The starting design is a 126-residue nanobody directed at the divalent-cation tolerance protein CutA from Myxococcota.

Target: MSEPGLRVLLCTAPAEVAPTLARQLLEARLIACANLLPGARALYWWEGELQDEEEVLMLMETPSERAAEAIAALEQAHPYEVPKILGLDPHAVNGPYLEWLRTVTRASAG

Starting nanobody: QVQLVESGGGLVQAGGSLRLSCAVSGRTLSKLNVGWFRQAPGKEREFVAGIFWNLGVSYVADSAKGRFTISRDNAKNSVYLQMDSLKPEDTALYYCAAVRLRLPRSTRSPKSFDYWGQGTQVTVSS

Structure prediction before any mutation:
Amino acid sequence: MSEPGLRVLLCTAPAEVAPTLARQLLEARLIACANLLPGARALYWWEGELQDEEEVLMLMETPSERAAEAIAALEQAHPYEVPKILGLDPHAVNGPYLEWLRTVTRASAG
Amino acid sequence: QVQLVESGGGLVQAGGSLRLSCAVSGRTLSKLNVGWFRQAPGKEREFVAGIFWNLGVSYVADSAKGRFTISRDNAKNSVYLQMDSLKPEDTALYYCAAVRLRLPRSTRSPKSFDYWGQGTQVTVSS
């Protein structure tokens, strides 16, 4: 399967912090866009009890070459010690979006 | 580990203001979530306000919204609770508490917090 040169990042975070996390990555030009989807429920076992915690799902995109740096920045800023940060390779993307994405994620020239 | 020392409690008239301080010490503070809880006589400990240390993002209980502000000072390793427009109902023993969240857990439940200070008394006279 061919890769169109971008990475989709999925991350979950407390609703209180998700906008701040997204803003920081955008200001650093590490992602092109973040969609913040409320109402995600994290269900999992913790110390013998089933947890059911509300979170925000963060859907983000970045050029493949920026993805490792974006993941590292997100992990460092995230309030959890073990945050969920998943990179996905889309099968395809429309050309105008890819071009815009590359434009807004260029690092500052030295 | 993490140690917490509260200060700033006292007696204040209704409508007045008070600032509580929580000195936080420990090896790694960046992933710390710090909160203020309070307990009135005969009542359960309840959430007042919290802050995610690394991001500086704060949140407050509905009963404190618009009146209380939580903040932190990285240089002094301290968390502050500024309490304005105080009411007699705010009279309680106030605790600073902290936790390192590995995974999603409530940041408003006392059960989620591992480290606790000794408490500082706030008394609001009518």
């Amino acid at each position: 399967m061919s890769e169109p040169g971008l990475r989709v990042l999925l991350c979950t975070a407390p609703a209180e912090v998700a906008p701040t996390l997204a803003r920081q990555l955008l200001e650093a030009r590490l992602i092109a866009c973040a969609n913040l989807l409320p109402g995600a429920r994290a269900l999992y076992w913790w110390e013998g009890e089933l947890q059911d915690e509300e979170e925000v799902l963060m859907l983000m995109e970045t050029p493949s070459e920026r993805a490792a740096e974006a993941i590292a920045a997100l992990e460092q800023a995230h309030p959890y010690e073990v945050p969920k940060i998943l990179g996905l390779d889309p099968h395809a993307v429309n050309g105008p979006y890819l071009e815009w994405l590359r434009t807004v994620t260029r690092a500052s020239a030295g | 580990q993490v140690q917490l020392v509260e200060s700033g409690g006292g007696l204040v008239q209704a409508g007045g203001s008070l600032r509580l301080s929580c000195a936080v010490s420990g090896r790694t503070l960046s992933k710390l979530n710090v909160g203020w809880f309070r307990q009135a006589p005969g009542k359960e400990r309840e959430f007042v306000a919290g802050i995610f240390w690394n991001l500086g993002v704060s949140y407050v209980a509905d009963s404190a919204k618009g009146r209380f502000t939580i903040s932190r000072d990285n240089a002094k390793n301290s968390v502050y609770l500024q309490m304005d427009s105080l009411k007699p109902e705010d009279t309680a023993l106030y605790y600073c508490a902290a936790v390192r969240l590995r995974l999603p857990r409530s940041t408003r439940s006392p059960k989620s917090f591992d480290y606790w200070g000794q408490g500082t008394q706030v008394t609001v006279s009518s």

Numbering runs sequentially along each chain, not by an antibody scheme. The nanobody's CDR2 lies against the target helix carrying Val17, Thr20 and Leu21. Its CDR3 follows the target loop from Tyr80 to Val82 and reaches the strand bearing Tyr44 and Trp46, while Lys31 of CDR1 hydrogen-bonds to the target backbone.

Every structure and every effect on binding here is computed, not measured. We mutate only the nanobody, comparing each candidate with the baseline, the best design so far.

Is it favourable to change Lys31 to Ser in CDR1, Phe52 to Thr in CDR2 and Ser106 to Thr in CDR3? Prediction: no, strongly unfavourable. The candidate has no reliable pose. In the baseline, Lys31 bonds to the backbone of target Glu75, Gln76 and His78, Phe52 covers target Pro14, Glu16, Val17 and Pro79, and Ser106 makes a backbone bond with target Glu53. Shortening the first two may remove anchors, but we cannot separate the three effects.

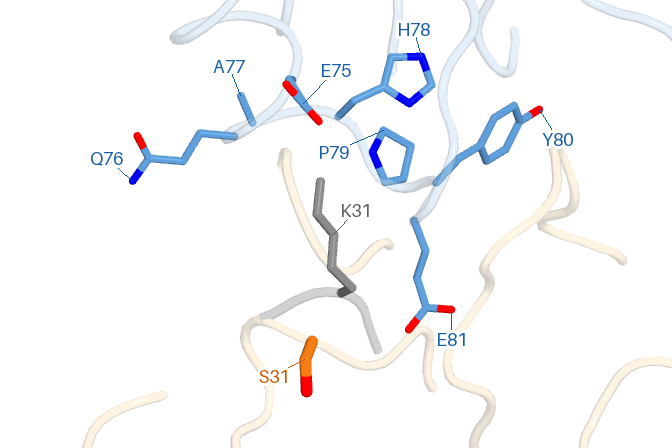
Lys31 to Ser, overlaid on the baseline pose by target Glu75 to Glu81, with the old side chain gray, the new orange and the target blue. Dashes in these pictures mark polar contacts in a single prediction; the description keeps to bonds found in a majority of the models.

Does Arg108 to Trp, in CDR3, make a better or a worse binder? Prediction: a much worse binder. Either residue only grazes target Glu16, yet Phe52, Leu55 and Tyr59 of CDR2 each lose a contact. Replacing a positive charge beside that acid with a bulky ring may unsettle the neighbourhood.

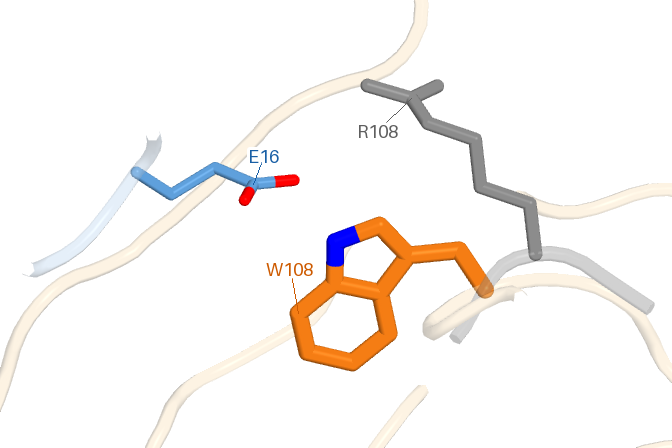
Arg108 to Trp, with target Glu16.

Up, down or flat: where does Leu101 to Asn, in CDR3, take binding? Prediction: down. Leucine packs against target Tyr80 and pairs backbones with target Glu81; asparagine holds neither steadily. A nonpolar side chain probably helps seat this stretch of backbone.

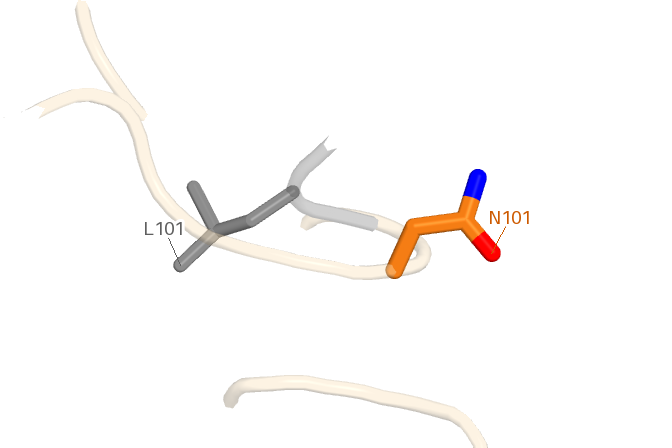
Leu101 to Asn, with the baseline overlaid on the new pose and no target residue near enough to draw.

Do Leu55 to Phe and Val57 to Ile, both in CDR2, favour binding? Prediction: no, they are unfavourable. Phe55 keeps target Val17, Leu21 and Ala77 and adds Thr20 and Gln24, while Ile57 touches the same residues as valine. The contacts do not explain the decline; touching more need not mean fitting better.

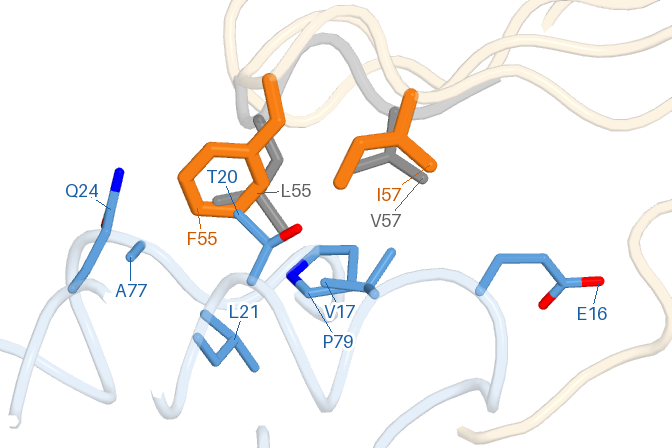
Leu55 to Phe and Val57 to Ile, by target Val17, Thr20, Leu21 and Gln24.

Better or worse, with Pro104 to Glu, Ser106 to Tyr and Arg108 to Lys in CDR3? Prediction: far worse. No trustworthy pose emerges. Pro104 normally nestles among target Ala42, Tyr44, Glu53, Glu55 and Tyr80, so a glutamate there could be repelled by the two acids, though the other mutations may contribute.

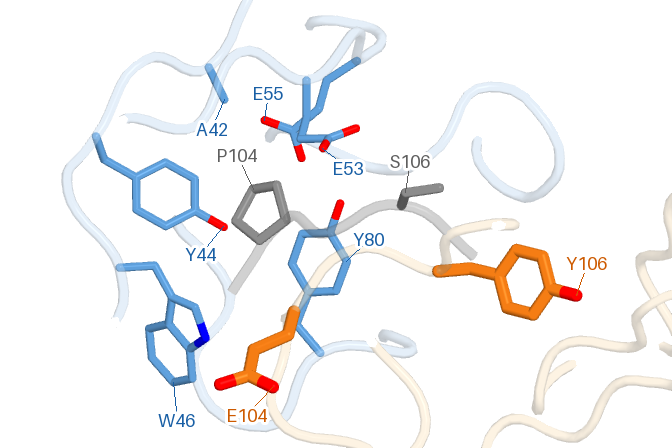
Pro104 to Glu and Ser106 to Tyr, overlaid on the baseline pose by target Tyr44, Glu53 and Glu55.

Which way does binding move with Phe52 to Leu in CDR2? Prediction: down. Of the ring's four partners, leucine retains only target Val17, and new CDR3 contacts do not compensate. A broad aromatic face seems better suited to spanning target Pro14 and Pro79.

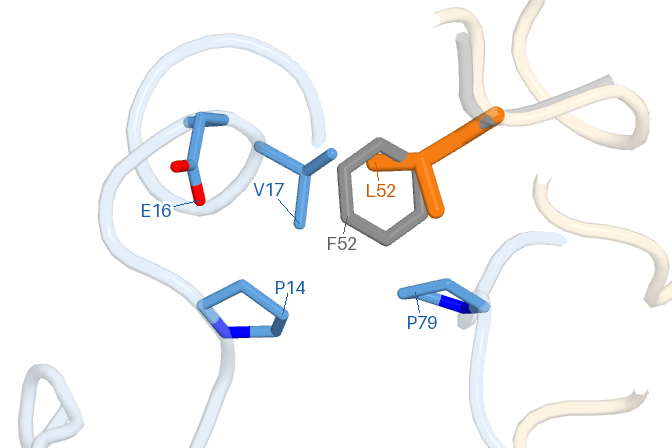
Phe52 to Leu, with target Pro14, Glu16, Val17 and Pro79.

Is Pro104 to Ala, in CDR3, a favourable change? Prediction: neutral, and the baseline stays. Alanine gives up packing on target Ala42, Tyr44 and Glu53, but keeps Glu55, Tyr80 and the backbone hydrogen bond to Tyr44. A small, uncharged residue apparently suffices.

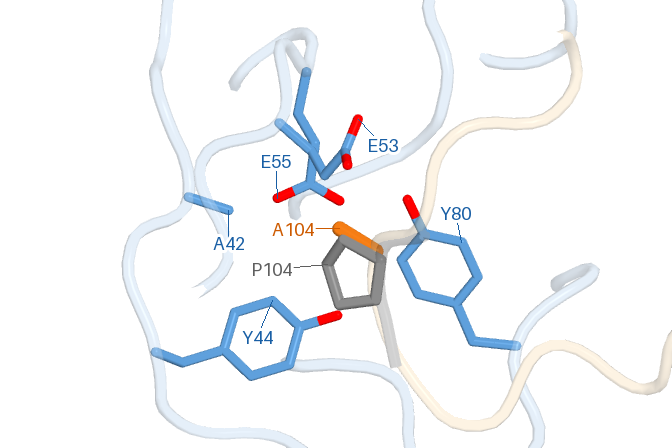
Pro104 to Ala, among target Ala42, Tyr44, Glu53, Glu55 and Tyr80.

Do Phe52 to Pro and Tyr59 to His, in CDR2, give a better or a worse binder? Prediction: a far worse one. Pro52 reaches only target Pro79, while His59 still meets target Glu16. Despite some gains elsewhere, Arg102 loses target Trp46 and its backbone bond with Val82. The missing phenyl ring is a plausible cause, though not isolated here.

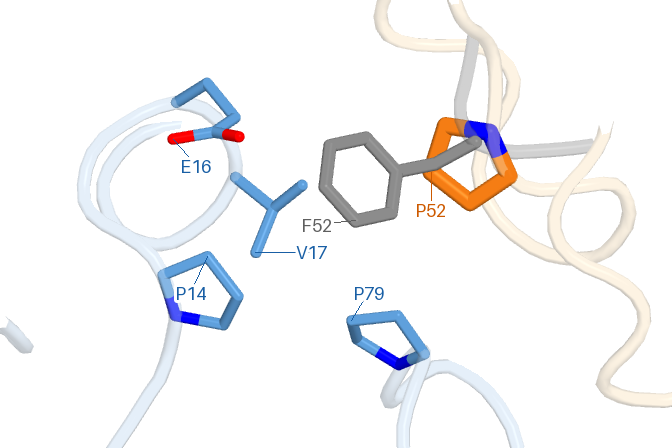
Phe52 to Pro, with target Pro14, Glu16, Val17 and Pro79.

Up, down or flat for Leu103 to Phe with Thr107 to His, in CDR3? Prediction: up, and this becomes the baseline. Phe103 keeps target Tyr44 and Trp46 and adds Val82. Where threonine had no stable partner, His107 packs against target Pro14 and Glu16 and hydrogen-bonds to the latter. An aromatic ring suits the nonpolar patch and a hydrogen-bond donor suits the acid, so either or both may help.

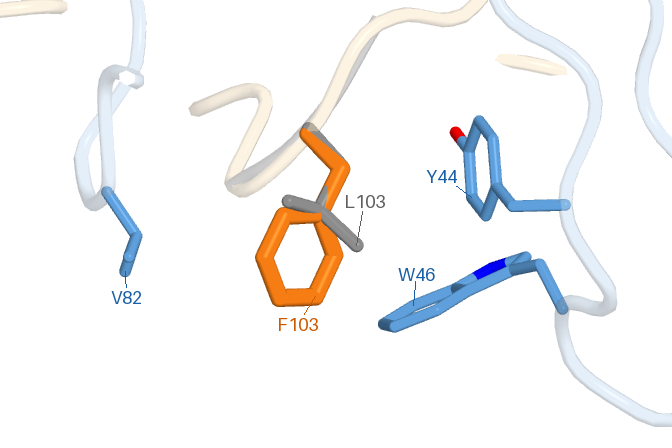
Leu103 to Phe, with target Tyr44, Trp46 and Val82.

Are Arg102 to Pro and His107 to Tyr, in CDR3, favourable? Prediction: no, unfavourable. Pro102 keeps the backbone bond with target Val82 but shifts its packing from Val82 to Trp46. Tyr107 reproduces histidine's contacts. Proline may constrain the backbone awkwardly, but the contacts leave the cause open.

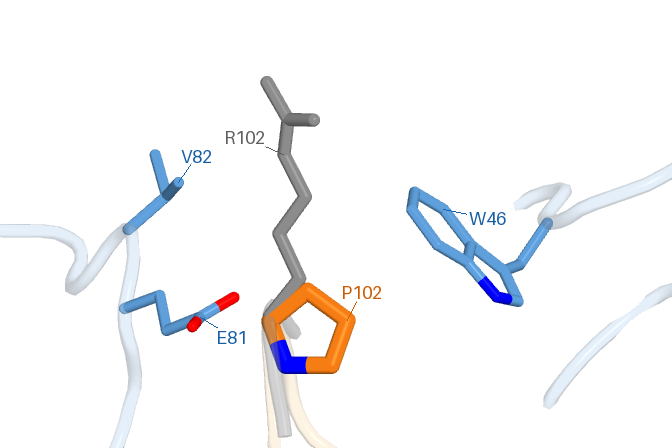
Arg102 to Pro, with target Trp46, Glu81 and Val82.

Does Arg105 to Tyr, in CDR3, leave the binder better or worse? Prediction: much worse. Arginine rests on target Trp46; tyrosine loses that contact and makes a backbone bond with target Tyr44. Arg102 and Phe103 also come away from target Val82, suggesting that the rigid ring displaces the loop.

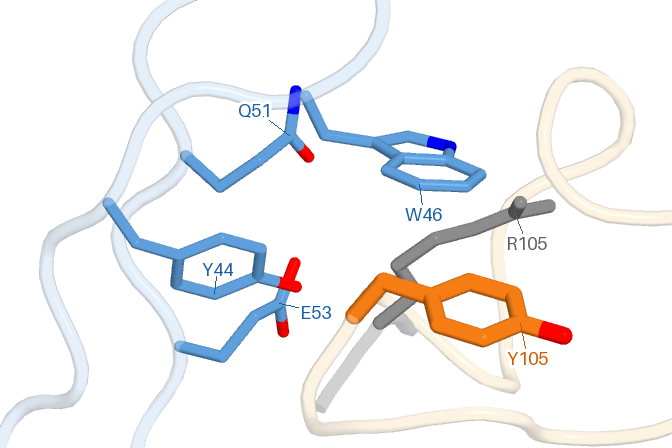
Arg105 to Tyr, with target Tyr44, Trp46, Gln51 and Glu53.

Where does binding go with Arg102 to Tyr, Pro104 to Ala and Arg105 to Gln, all in CDR3? Prediction: up, giving a new baseline. Tyr102 adds packing on target Trp46 and a backbone bond with Glu81 to its hold on Val82. Ala104 lets go of target Ala42, while Gln105 keeps target Trp46 and gains a backbone bond with Tyr44. Phe103 trades target Trp46 for Tyr80 and Lys84. Alanine alone was neutral earlier, which points to the other two mutations or the combination.

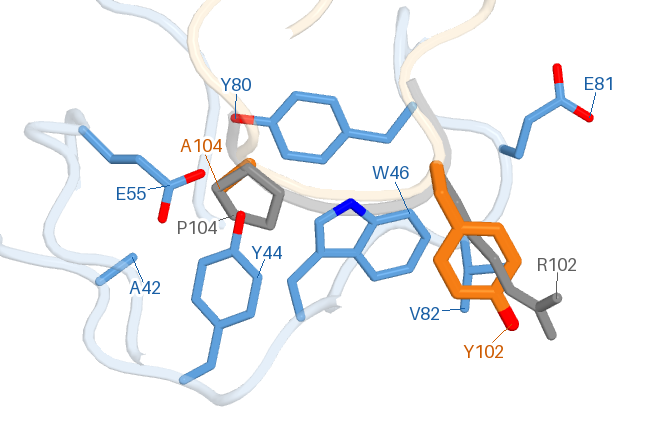
Arg102 to Tyr and Pro104 to Ala, by target Tyr44, Trp46, Tyr80 and Val82.

Is Asn33 to Val, in CDR1, favourable? Prediction: yes, and we carry it forward. Neither residue has a lasting target contact. Leu101 regains target Tyr80, lost in the previous step, while Leu55 loses target Ala77. Valine may support the loops from within, but direct contacts offer no explanation.

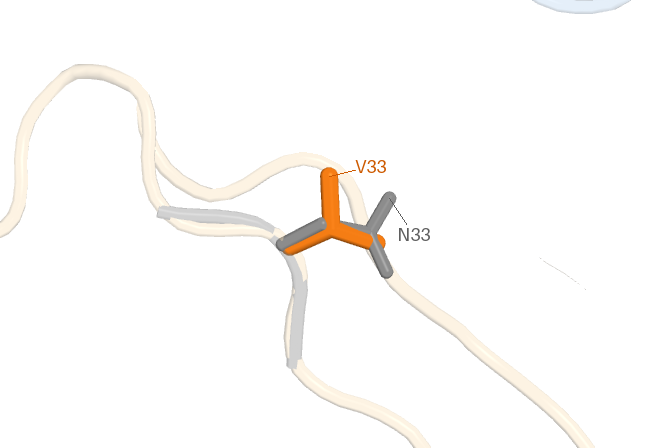
Asn33 to Val, with no target residue near enough to draw.

Better or worse, with Tyr59 to Leu in CDR2 and Gln105 to Thr in CDR3? Prediction: worse. Leu59 still meets target Glu16, and Thr105 keeps both target Trp46 and the backbone bond with Tyr44. With the partners unchanged, the reason is unclear.

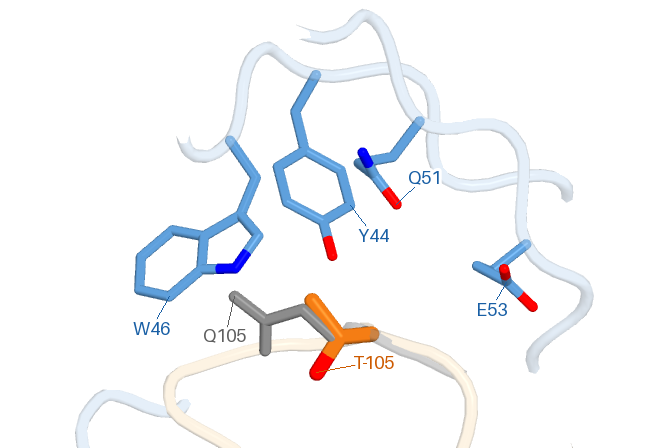
Gln105 to Thr, with target Tyr44, Trp46, Gln51 and Glu53.

Up, down or flat for Ser106 to Asn, in CDR3? Prediction: flat, so serine stays. Both small polar residues merely brush target Glu53, which probably leaves little to gain or lose.

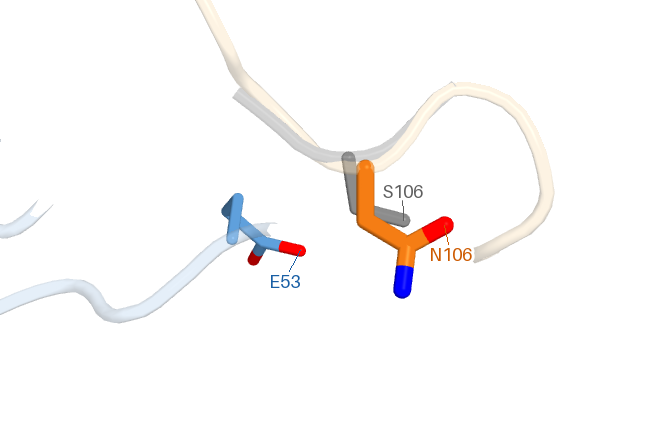
Ser106 to Asn, with target Glu53.

Do Phe52 to Leu and Tyr59 to Phe, in CDR2, favour binding? Prediction: no, they are unfavourable. Leu52 keeps target Val17 and Pro79 but loses Pro14, and Phe59, lacking the hydroxyl, scarcely reaches target Glu16. Leu55 and Val57 slip off target Val17, and His107 stops packing on Glu16. This echoes the earlier result for Leu52 alone, though Phe59 may add to it.

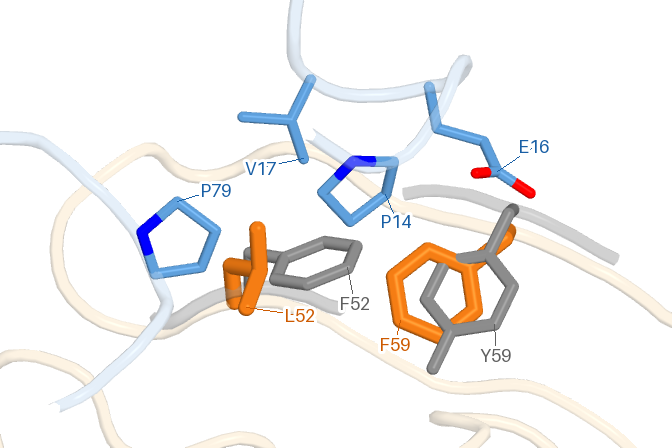
Phe52 to Leu and Tyr59 to Phe, with target Pro14, Glu16, Val17 and Pro79.

The best design overall carries Asn33 to Val, Arg102 to Tyr, Leu103 to Phe, Pro104 to Ala, Arg105 to Gln and Thr107 to His. It is predicted to bind far better than the start, with a confidently modelled interface.

Final nanobody: QVQLVESGGGLVQAGGSLRLSCAVSGRTLSKLVVGWFRQAPGKEREFVAGIFWNLGVSYVADSAKGRFTISRDNAKNSVYLQMDSLKPEDTALYYCAAVRLYFAQSHRSPKSFDYWGQGTQVTVSS

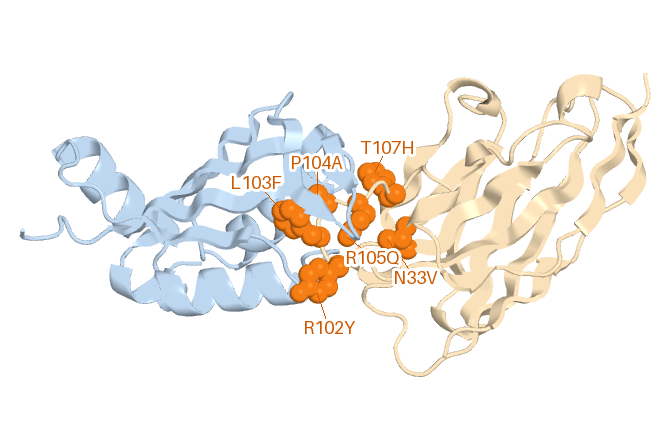
The final complex, with the target pale blue, the nanobody pale orange and the mutated side chains as orange spheres.

What, then, does this target want? The predictions favour a CDR3 that pairs backbones with target Glu81 and Val82, with nonpolar Leu101 against target Tyr80 and aromatic Tyr102 and Phe103 covering target Tyr44, Trp46 and Val82 between them. Position 104 suits a small, uncharged residue, and 105 a flexible one that rests on target Trp46. Target Glu16 is met by the nanobody's Tyr59, His107 and Arg108, the last forming a salt bridge in the final model. Elsewhere in the nanobody, the predictions favour aromatic Phe52, modest aliphatic residues at 55 and 57, Val33 in apparent support, and Lys31 reaching the target backbone.

They count against shrinking Phe52, putting asparagine at 101, or placing tyrosine at 105 or tryptophan at 108. Glutamate at 104, proline at 102 and extra bulk at 55 and 57 are also suspect, though each appears only alongside other mutations.